Where an antibody meets a helical patch on a CXXX repeat peptide modification system protein

The surface covered here is a patch of helices and nearby loops on a CXXX repeat peptide modification system protein from bacteria. It mixes oily side chains with polar and acidic ones, so a binder has to pack well in some places and answer charge in others. The binder is an antibody Fv, a heavy-chain and a light-chain variable domain. All structures and binding effects were computed with a model, not measured, and whether any design really binds is unknown. Residues are numbered sequentially along each chain.

Target sequence: MRNQEDWKACRTCKKHGKKELVGQVTPEERDEIRFLYERKNGLLELSLTLNKLPEQELENSGLYHKLVHDISDISARFQRWWDEKSQTYRWKNVDGGSWEIDFDSCNIFLRQ
Starting design: VH: QVQLQQSGADLVRPGASVKLSCTASGFTVSEDFMHWVKQRPEQGLEWIGRIHRTLGDTKYAPKFQDKATLTADTSSNTAYLQLSSLTSEDTAVYYCGRGLNSPSWGQGTTLTVSS VL: DIVMTQSQKLMSTSVGDRVSITCKASQIVNNYVAWYQQKPGQSPKPLIYLASTRNTGVPDRFTGSGSGTDFTLTINNVQSDDLADYFCLQGGTPPSTFGAGTKLELK

Co-folded model of the target and the binder:
């Protein structure tokens, strides 16, 4: 599902669209994905600060390259979590839908 | 070793669209700024824009804002330049590059727009 | 857009000479200027970035200087292999812009 490779935790902030409870994960699994979500947000905030520098300086900054690689790595781990849990739990899935997690309840919703 | 391999020469008709490719080895396309430059005889070098796929940061020069679309595919390690509504003014050699300071540019793709 | 002006389109020189190629920006670009070399039939090759820092593998006879609006690429002890077009580029303010180029030829 194309939308599942996006930032699913961020999508729980959406107030619009129909959503349906389709499953649940364990608190340990919730903590795993919450950590990934929070780390990505922190890295993106740092990248916005560094992006105020001219690109020529960023291109030669080891700190910036490491930051970018860490964002790429965390994004891949985030998507892998969704892929693995959806295969394990086999939540209901529809074309054009996306899964969301509520961190407080550990509930998984399908948003259409 | 860093290398950029660009797609081969293309001949297209006015009004069409074309998608030029730039495949990298020795680095990850999605984790760097990938730049595109147009070169016409007598008009010199023009910066088209650049994309950073991981950060979701794409910028275009104003004259190319409605002409060009930059994308990148992480799985194939390839950057793309799509040009729409082609005219004879789009006949040029197009280069991709890893940053503007990088020693590696692609070999260039010659695009000819002719009726 | 920031205009990068290379006032000399063509420079003739001899092997062993010192040549200075100038580039003037229409507004302050600090040190965010790069220099490129392009030989006939080849893609552009970066020589200098951040106004004065030489790229890896570029001979030390190529030096960059300047800041603000006035920039210079100096080639000491010109060699026949230096026959090329030379372009400046500002990368500090989008859109990035190139000078029109200076062609270096040997007498």
């Amino acid at each position: 599902m194309r939308n599942q490779e996006d930032w699913k935790a961020c999508r729980t902030c959406k107030k619009h669209g129909k959503k349906e409870l389709v499953g649940q994960v364990t608190p340990e699994e919730r903590d795993e994905i919450r950590f990934l979500y929070e780390r990505k947000n922190g890295l993106l905030e740092l990248s916005l600060t560094l992006n105020k520098l001219p690109e020529q300086e960023l291109e030669n900054s080891g700190l910036y390259h490491k930051l970018v690689h860490d964002i790429s790595d965390i994004s891949a781990r985030f998507q892998r979590w969704w892929d693995e849990k959806s295969q394990t739990y086999r939540w209901k899935n529809v074309d054009g839908g996306s899964w969301e997690i509520d961190f407080d309840s550990c509930n998984i919703f399908l948003r259409q | 070793q860093v290398q950029l391999q660009q797609s081969g020469a293309d001949l297209v008709r006015p009004g069409a669209s074309v998608k030029l490719s730039c495949t990298a080895s020795g680095f990850t396309v999605s984790e760097d700024f990938m730049h595109w430059v147009k070169q016409r005889p007598e008009q010199g070098l023009e910066w088209i824009g650049r994309i950073h796929r991981t950060l979701g940061d794409t910028k275009y020069a104003p004259k190319f804002q409605d002409k060009a679309t930059l994308t990148a595919d992480t799985s194939s390690n390839t950057a793309y330049l799509q040009l729409s509504s082609l005219t004879s003014e789009d006949t040029a050699v197009y280069y991709c590059g890893r940053g503007l300071n990088s020693p590696s540019w692609g070999q260039g793709t010659t695009l000819t727009v002719s009726s | 857009d920031i205009v990068m002006t290379q006032s000399q389109k063509l420079m003739s020189t001899s092997v062993g000479d010192r040549v200075s190629i100038t580039c003037k920006a229409s507004q302050i670009v600090n040190n965010y200027v790069a220099w490129y070399q392009q030989k006939p039939g080849q893609s552009p090759k970066p020589l200098i970035y951040l106004a004065s820092t030489r790229n890896t593998g570029v001979p030390d006879r190529f030096t960059g200087s300047g800041s603000g609006t006035d920039f210079t690429l100096t080639i000491n002890n010109v060699q026949s292999d230096d026959l090329a077009d030379y372009f400046c580029l500002q990368g500090g303010t989008p859109p990035s812009t190139f000078g029109a180029g200076t062609k270096l030829e040997l007498k």

In the starting model, heavy-chain CDR-H1 and CDR-H2 lie along target Y64, V68, I71 and S72, and heavy-chain R50 forms a salt bridge with target E55. Heavy-chain CDR-H3 reaches target Q56 and E59. Light-chain Y32 and L50 cover target P54, Q56 and E57. This design was the first baseline.

Trial 1. Three replacements came together: heavy-chain D to S at position 32, heavy-chain L to K at position 55, and light-chain A to S at position 34. Predicted binding was weaker, and the baseline stayed. In CDR-H2, L55 had packed on target Y64 and V68, while D32 was only near H65 and light-chain A34 had no lasting contact. The model could not place the variant reliably. A charged lysine probably suits that oily spot poorly, though the three edits cannot be separated.

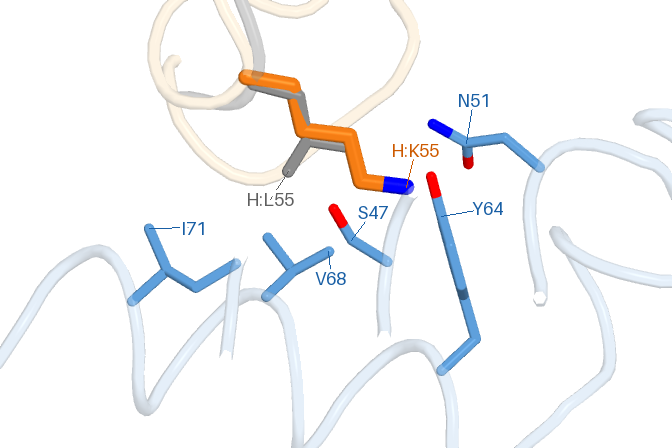
Heavy-chain L to K at position 55, laid onto the earlier pose, with the old side chain gray, the new one orange, and target S47, N51, Y64, V68 and I71 blue. These views use one predicted model apiece and draw its polar contacts as dashes; the text follows the consensus of the predictions, so the two can differ.

Trial 2. The heavy chain took E to D at position 31, T to Y at position 54 and L to I at position 55. The set was disfavored by the calculation, so the baseline held. E31 in CDR-H1 had packed on target V68, H69 and S72, with H-bonds to the last two. T54 had packed on V68, I71 and S72, and L55 on Y64 and V68. No trustworthy new contacts emerged. Tyrosine is much bulkier than threonine and may have crowded the site.

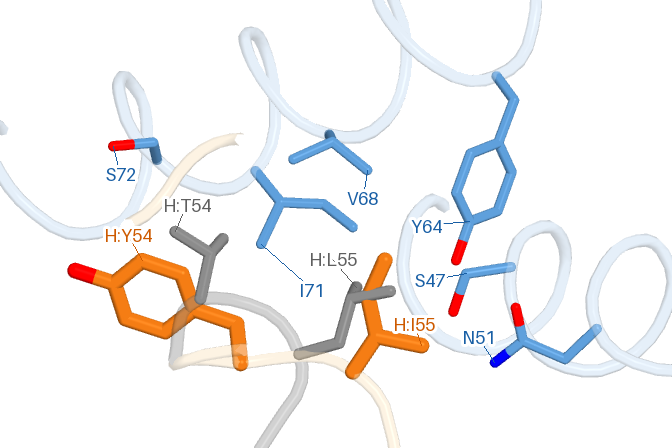
Heavy-chain T to Y at position 54 and L to I at position 55, laid onto the earlier pose, near target Y64, V68, I71 and S72.

Trial 3. A single replacement, light-chain L to F at position 50 in CDR-L2, was tested. It ranked worse, and the baseline was kept. L50 had packed on target Q56; the phenylalanine had no dependable modelled position. One plausible reading is that the ring added bulk without offering its polar neighbors an H-bond.

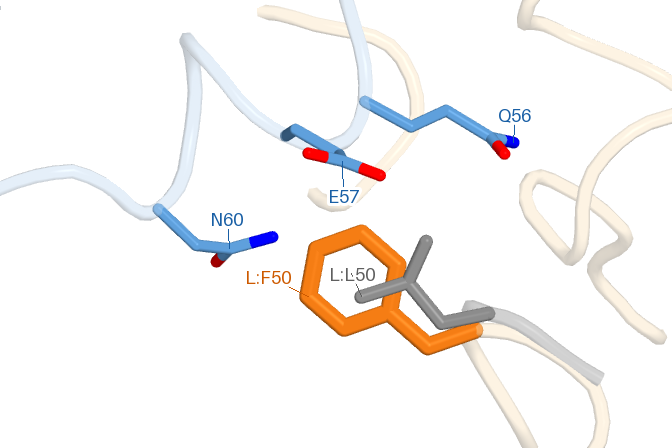
Light-chain L to F at position 50, laid onto the earlier pose, near target Q56, E57 and N60.

Trial 4. The same position was changed alone again, this time light-chain L to Y. Predicted binding was stronger, and this became the new baseline. Y50 still packed on target Q56, and its side chain added H-bonds to the Q56 backbone and to N60. Heavy-chain N101 gave up an H-bond to the Q56 backbone and a backbone H-bond to E59. The hydroxyl that phenylalanine lacks likely made the difference.

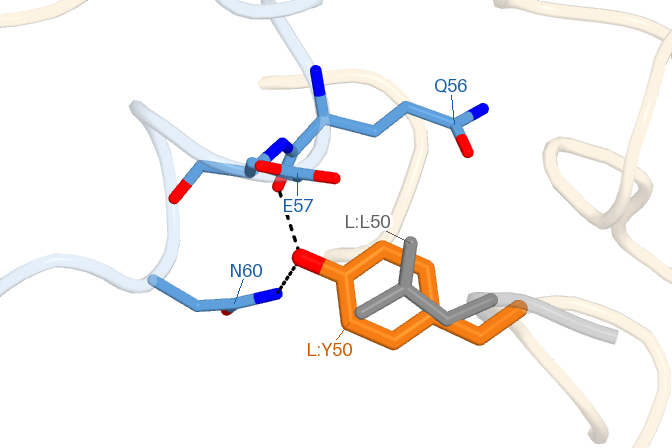
Light-chain L to Y at position 50, near target Q56, E57 and N60.

Trial 5. Heavy-chain G to H at position 99 was joined by light-chain Y to W at position 32 and Y to N at position 49. Together they ranked far worse, leaving the baseline in place. Light-chain Y32 in CDR-L1 had packed on target P54, Q56 and E57 and H-bonded to E57. Heavy-chain G99 in CDR-H3 was merely near E59, and framework Y49 near N60. The new arrangement was unresolved. Tryptophan keeps a large ring but loses tyrosine's hydroxyl, which may have cost the E57 bond.

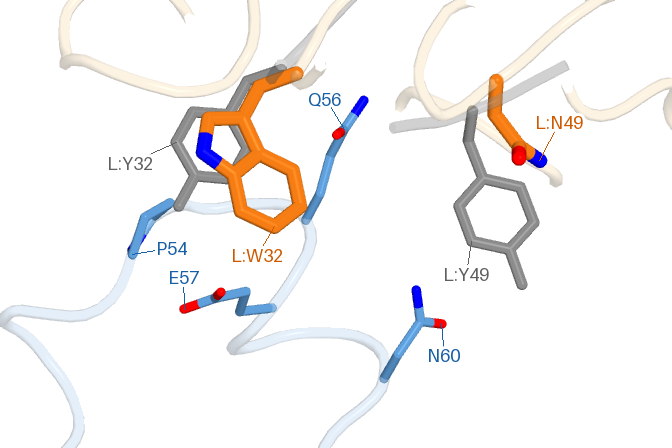
Light-chain Y to W at position 32 and Y to N at position 49, near target P54, Q56, E57 and N60.

Trial 6. Here the replacements were heavy-chain H to E at position 52, heavy-chain G to S at position 99 and light-chain Y to I at position 32. Predicted binding was much weaker, and the baseline did not move. H52 in CDR-H2 had packed on target V68, G99 sat near E59, and light-chain Y32 held E57 as before. The model settled on no clear placement. Glutamate probably sits badly against oily V68, but its share of the loss is unknown.

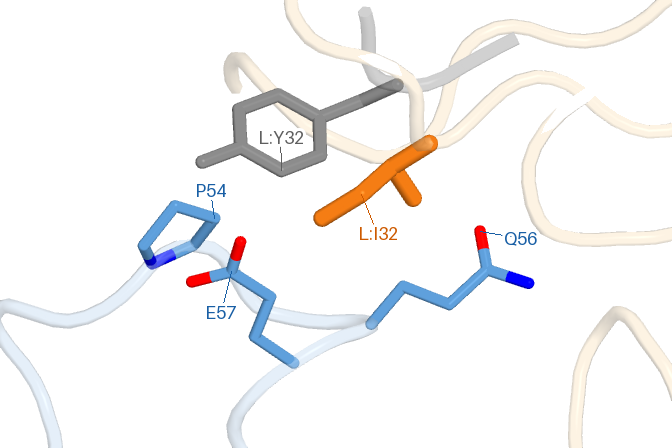
Light-chain Y to I at position 32, near target P54, Q56 and E57.

Trial 7. Heavy-chain L to A at position 55 and L to H at position 100 were combined with light-chain Y to P at position 32. The calculation strongly disfavored the set, and the baseline remained. L55 had packed on target Y64 and V68, L100 in CDR-H3 had made a backbone H-bond to E59, and light-chain Y32 had held E57. Their successors could not be placed with confidence. Alanine, being smaller, would likely fill less of the space beside Y64 and V68.

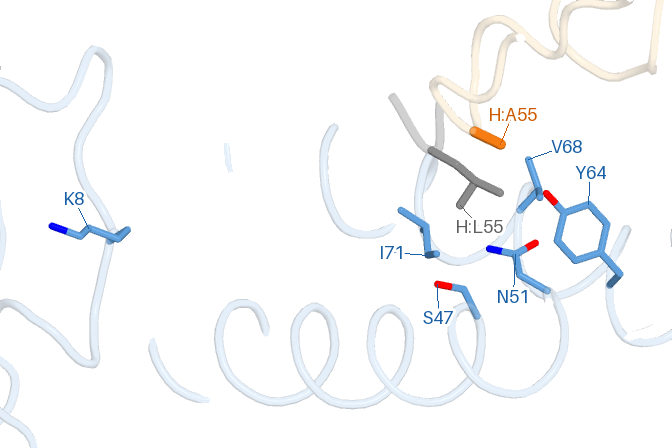
Heavy-chain L to A at position 55, near target S47, N51, Y64, V68 and I71.

Trial 8. The heavy chain received H to L at position 35, R to Y at position 50 and G to Y at position 56. Predicted binding was essentially unchanged, so the baseline was retained. R50 had packed on target E55 and formed a salt bridge with it; Y50 came only close to Y64. H35 had been near E55 and E59, but L35 found no stable partner, and position 56 had none before or after. The binder also adopted a different pose, and the contacts do not explain why losing the salt bridge cost so little.

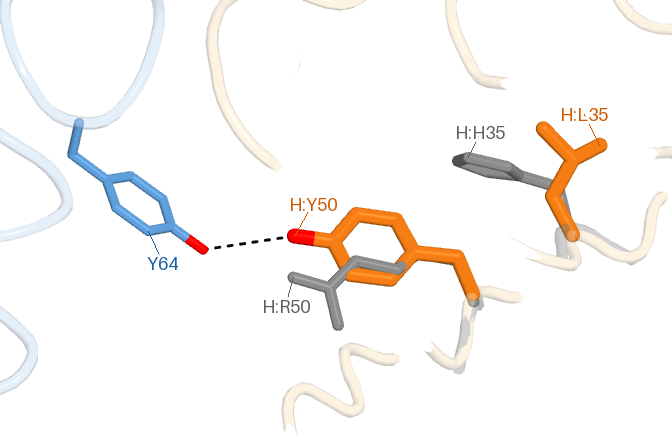
Heavy-chain R to Y at position 50 and H to L at position 35, with the old binder laid onto the new pose, near target Y64.

Trial 9. Three heavy-chain replacements followed: H to R at position 52, T to F at position 54 and G to P at position 99. They ranked worse, and the baseline stood. H52 had packed on target V68; T54 had packed on V68 and I71 and H-bonded to S72; G99 was near E59. The variant's contacts stayed uncertain. Phenylalanine, like the tyrosine of trial 2, may simply be too large at position 54.

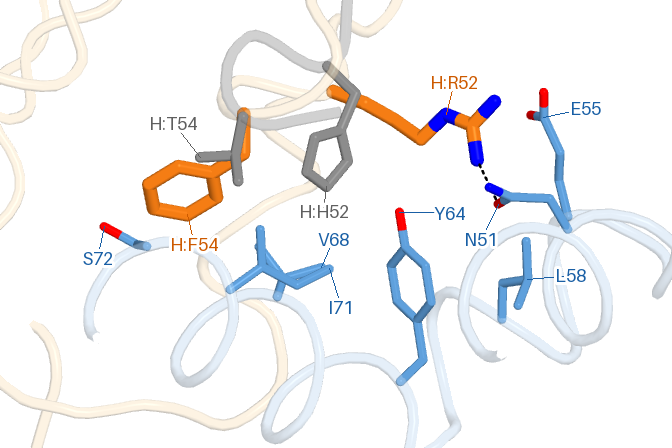
Heavy-chain T to F at position 54 and H to R at position 52, near target Y64, V68, I71 and S72.

Trial 10. Heavy-chain R to L at position 50 and L to R at position 55 were paired with light-chain Y to F at position 50. Predicted binding fell sharply, and the baseline was unchanged. Heavy-chain R50 had its salt bridge with target E55, L55 its packing on Y64 and V68, and light-chain Y50 its H-bonds to the Q56 backbone and N60. No reliable pose replaced these. Uncharged leucine cannot pair with E55, which probably contributed.

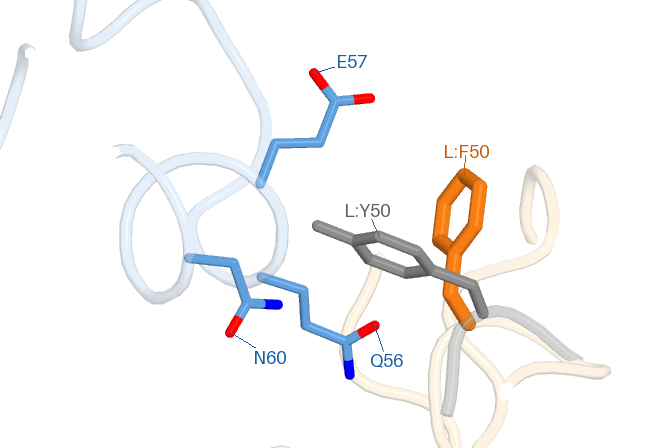
Light-chain Y to F at position 50, laid onto the earlier pose, near target Q56, E57 and N60.

Trial 11. One replacement was made, heavy-chain L to S at position 100. It was favored by the calculation and became the new baseline. L100 had offered only a backbone H-bond to target E59. S100 kept that, packed on E55 and Q56, and H-bonded to E55. Nearby, H35 gained an H-bond to E55 and H52 one to Y64, while E31 lost its contacts with H69. A small polar side chain seems to suit this acidic corner.

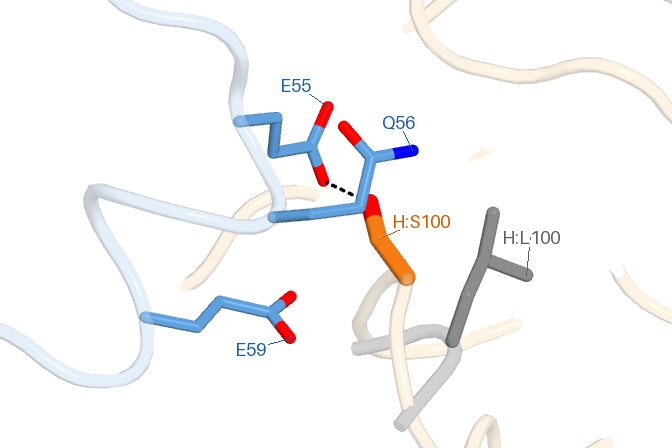
Heavy-chain L to S at position 100, near target E55, Q56 and E59.

Trial 12. The set was heavy-chain F to L at position 33, heavy-chain L to I at position 55 and light-chain Y to K at position 50. It ranked far worse, and the baseline was kept. F33 in CDR-H1 had packed on target E55, L58 and Y64, L55 on Y64 and V68, and light-chain Y50 had packed on Q56 and H-bonded to its backbone and to N60. The new contacts were unclear. Lysine lacks tyrosine's ring and may pack less well on Q56.

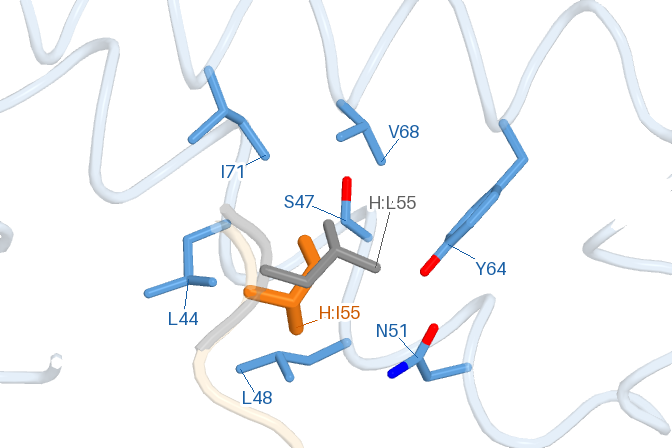
Heavy-chain L to I at position 55, near target L44, S47, Y64, V68 and I71.

Trial 13. Heavy-chain G to Y at position 99 and S to V at position 100 came with light-chain Y to G at position 32. Predicted binding was much weaker, so the baseline stayed. S100 had touched target E55, Q56 and E59, G99 was near E55 and E59, and light-chain Y32 had packed on P54, Q56 and E57. The model offered no firm replacement pose. Glycine has no side chain with which to replace tyrosine's contacts, a likely part of the loss.

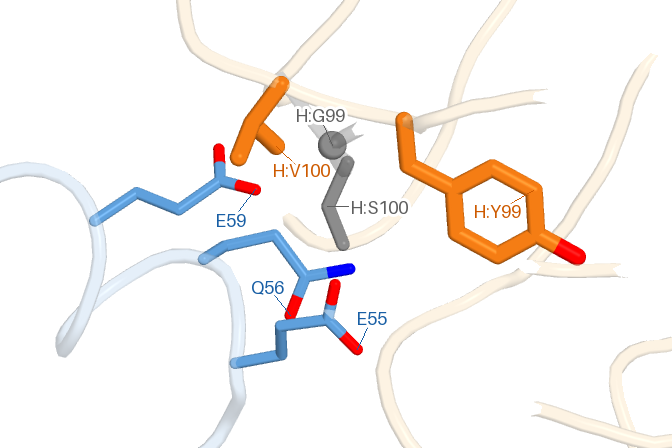
Heavy-chain S to V at position 100 and G to Y at position 99, laid onto the earlier pose, near target E55, Q56 and E59.

Trial 14. Three neighbors in CDR-H2 changed: heavy-chain G to I at position 56, D to V at position 57 and T to S at position 58. The set ranked better and became the new baseline. I56 packed on target L44, where glycine had touched nothing. V57 packed on S47, L48 and N51, whereas D57 had only approached N51; S58 also came near N51. R50 gained an H-bond to N51, and L55 a backbone H-bond to S47. The added oily surface probably helped, though the edits were not tested singly.

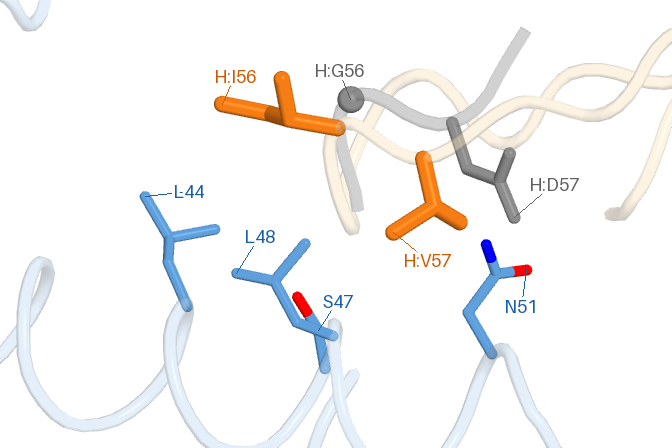
Heavy-chain D to V at position 57 and G to I at position 56, near target L44, S47, L48 and N51.

Trial 15. The heavy chain took V to D at position 57, S to L at position 100 and N to R at position 101. Predicted binding was weaker, and the baseline held. D57 merely neared target N51, and L100 lost the serine's H-bonds. N101 had H-bonded to the Q56 backbone and N60; R101 instead formed a salt bridge with E59. R50 and L55 also lost their bonds to N51 and S47. Charged aspartate probably packs less well than valine here, but the blame is shared.

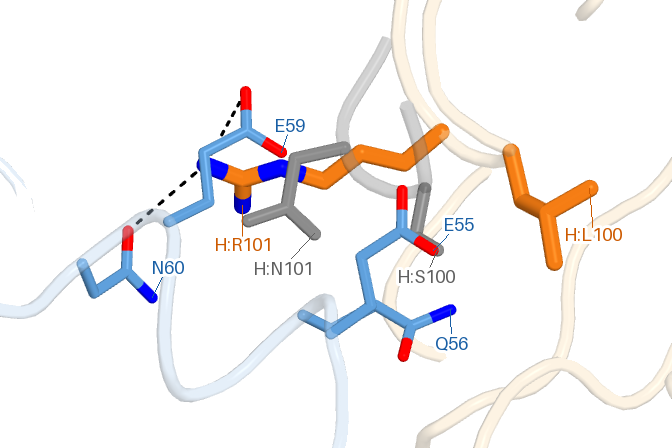
Heavy-chain N to R at position 101 and S to L at position 100, near target E55, Q56, E59 and N60.

Trial 16. Heavy-chain F to L at position 33 and K to R at position 59 were joined by light-chain G to S at position 91. The calculation ranked the set about level, so the baseline was not replaced. L33 packed on target L58 and E59 but left E55 and Y64. R59 kept the H-bond to the N51 backbone and added a salt bridge with E55. Light-chain S91 H-bonded to Q56 through its side chain, where G91 had used its backbone. Gains and losses may have roughly cancelled.

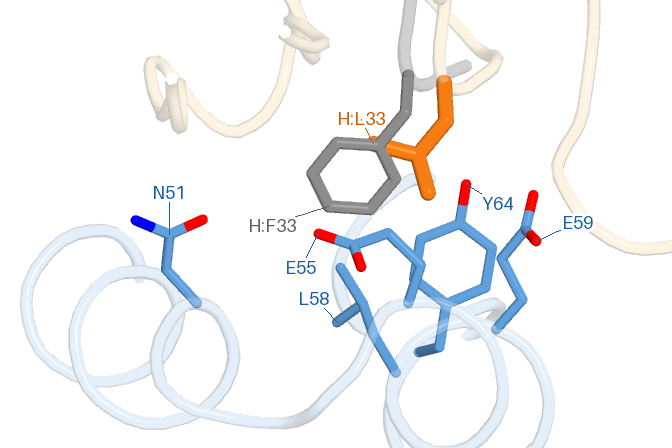
Heavy-chain F to L at position 33, near target E55, L58, E59 and Y64.

Trial 17. The heavy-chain replacements were D to H at position 32, R to M at position 53 and S to L at position 100. Predicted binding was stronger, and this became the new baseline. H32 was only near target E59 and Y64, M53 touched nothing steadily, and L100 gave up the serine's H-bonds. Elsewhere, F33 packed on E59 instead of E55, I56 reached Q4, and light-chain G91 made a backbone H-bond to E55. These contacts do not clearly explain the gain.

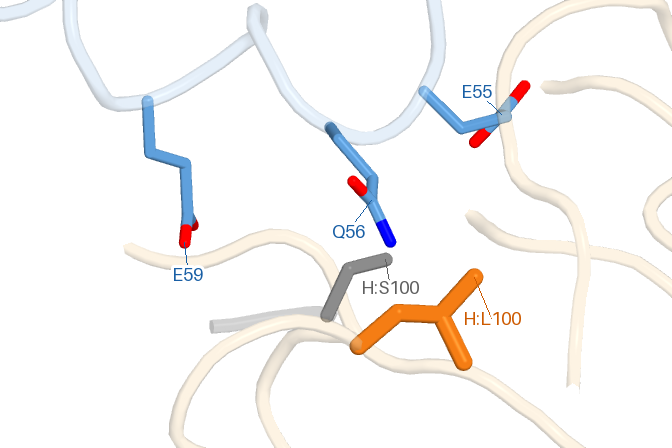
Heavy-chain S to L at position 100, near target E55, Q56 and E59.

Trial 18. Heavy-chain R to N at position 50 and S to K at position 58 were combined with light-chain Y to F at position 50. The set ranked worse, and the baseline stayed. Heavy-chain N50 kept an H-bond to target E55 but lost the salt bridge, and K58 lost a backbone H-bond to N51. Light-chain F50 packed on Q56 and E57 without tyrosine's H-bonds. The pose shifted as well. Neutral asparagine cannot match arginine's charge pairing with E55, a probable part of the cost.

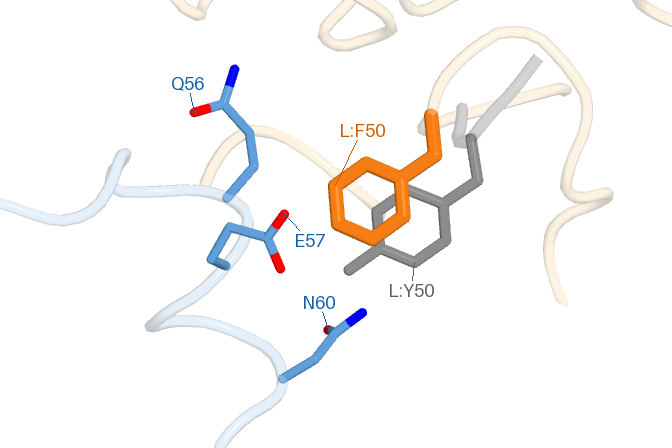
Light-chain Y to F at position 50, near target Q56, E57 and N60.

The best design overall was the baseline set in trial 17, predicted to bind far better than the start. It differs by light-chain Y50 and heavy-chain H32, M53, I56, V57 and S58; heavy-chain position 100 is leucine again.

Final design: VH: QVQLQQSGADLVRPGASVKLSCTASGFTVSEHFMHWVKQRPEQGLEWIGRIHMTLIVSKYAPKFQDKATLTADTSSNTAYLQLSSLTSEDTAVYYCGRGLNSPSWGQGTTLTVSS VL: DIVMTQSQKLMSTSVGDRVSITCKASQIVNNYVAWYQQKPGQSPKPLIYYASTRNTGVPDRFTGSGSGTDFTLTINNVQSDDLADYFCLQGGTPPSTFGAGTKLELK

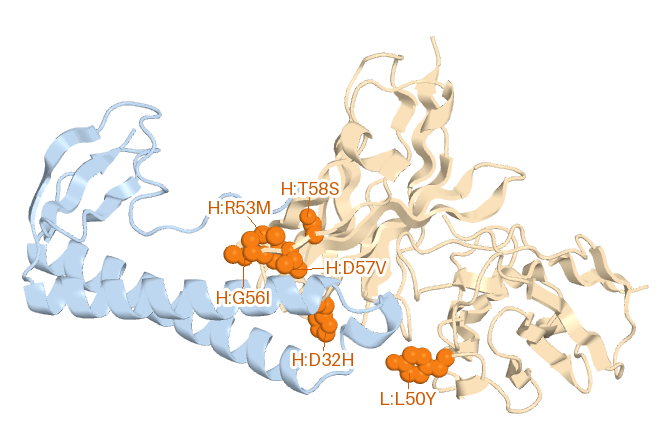
The whole final complex, with the target pale blue, the binder pale orange, and the side chains that differ from the start shown as orange spheres.

What this target wants from a binder

The clearest lesson is at light-chain position 50, where the predictions favor tyrosine: its ring packs on target Q56 and its hydroxyl adds H-bonds. Tested alone, tyrosine improved on leucine and phenylalanine did not. Light-chain Y32, beside P54 and E57, also looks worth keeping. Every set that replaced it ranked far worse, though always with other edits.

Heavy-chain CDR-H2 carries the oily side of the interface. The predictions favor leucine at position 55 against Y64 and V68; sets with lysine, arginine, alanine or isoleucine there all ranked lower. They also favor isoleucine and valine at positions 56 and 57, near L44 and S47, as part of a group. Bulky aromatics at position 54 and charged side chains at position 52 are best avoided, with the same caution about mixed edits.

Opposite E55, arginine at heavy-chain position 50 is the safer choice. Leucine and asparagine appeared in weaker sets, although tyrosine held level in a different pose. In CDR-H3, N101 is worth keeping for Q56, and no set that replaced G99 improved. Position 100 remains open: serine helped alone, yet leucine returned in the best design. Position 33 tolerated leucine in one set but not in another, so phenylalanine is the cautious choice.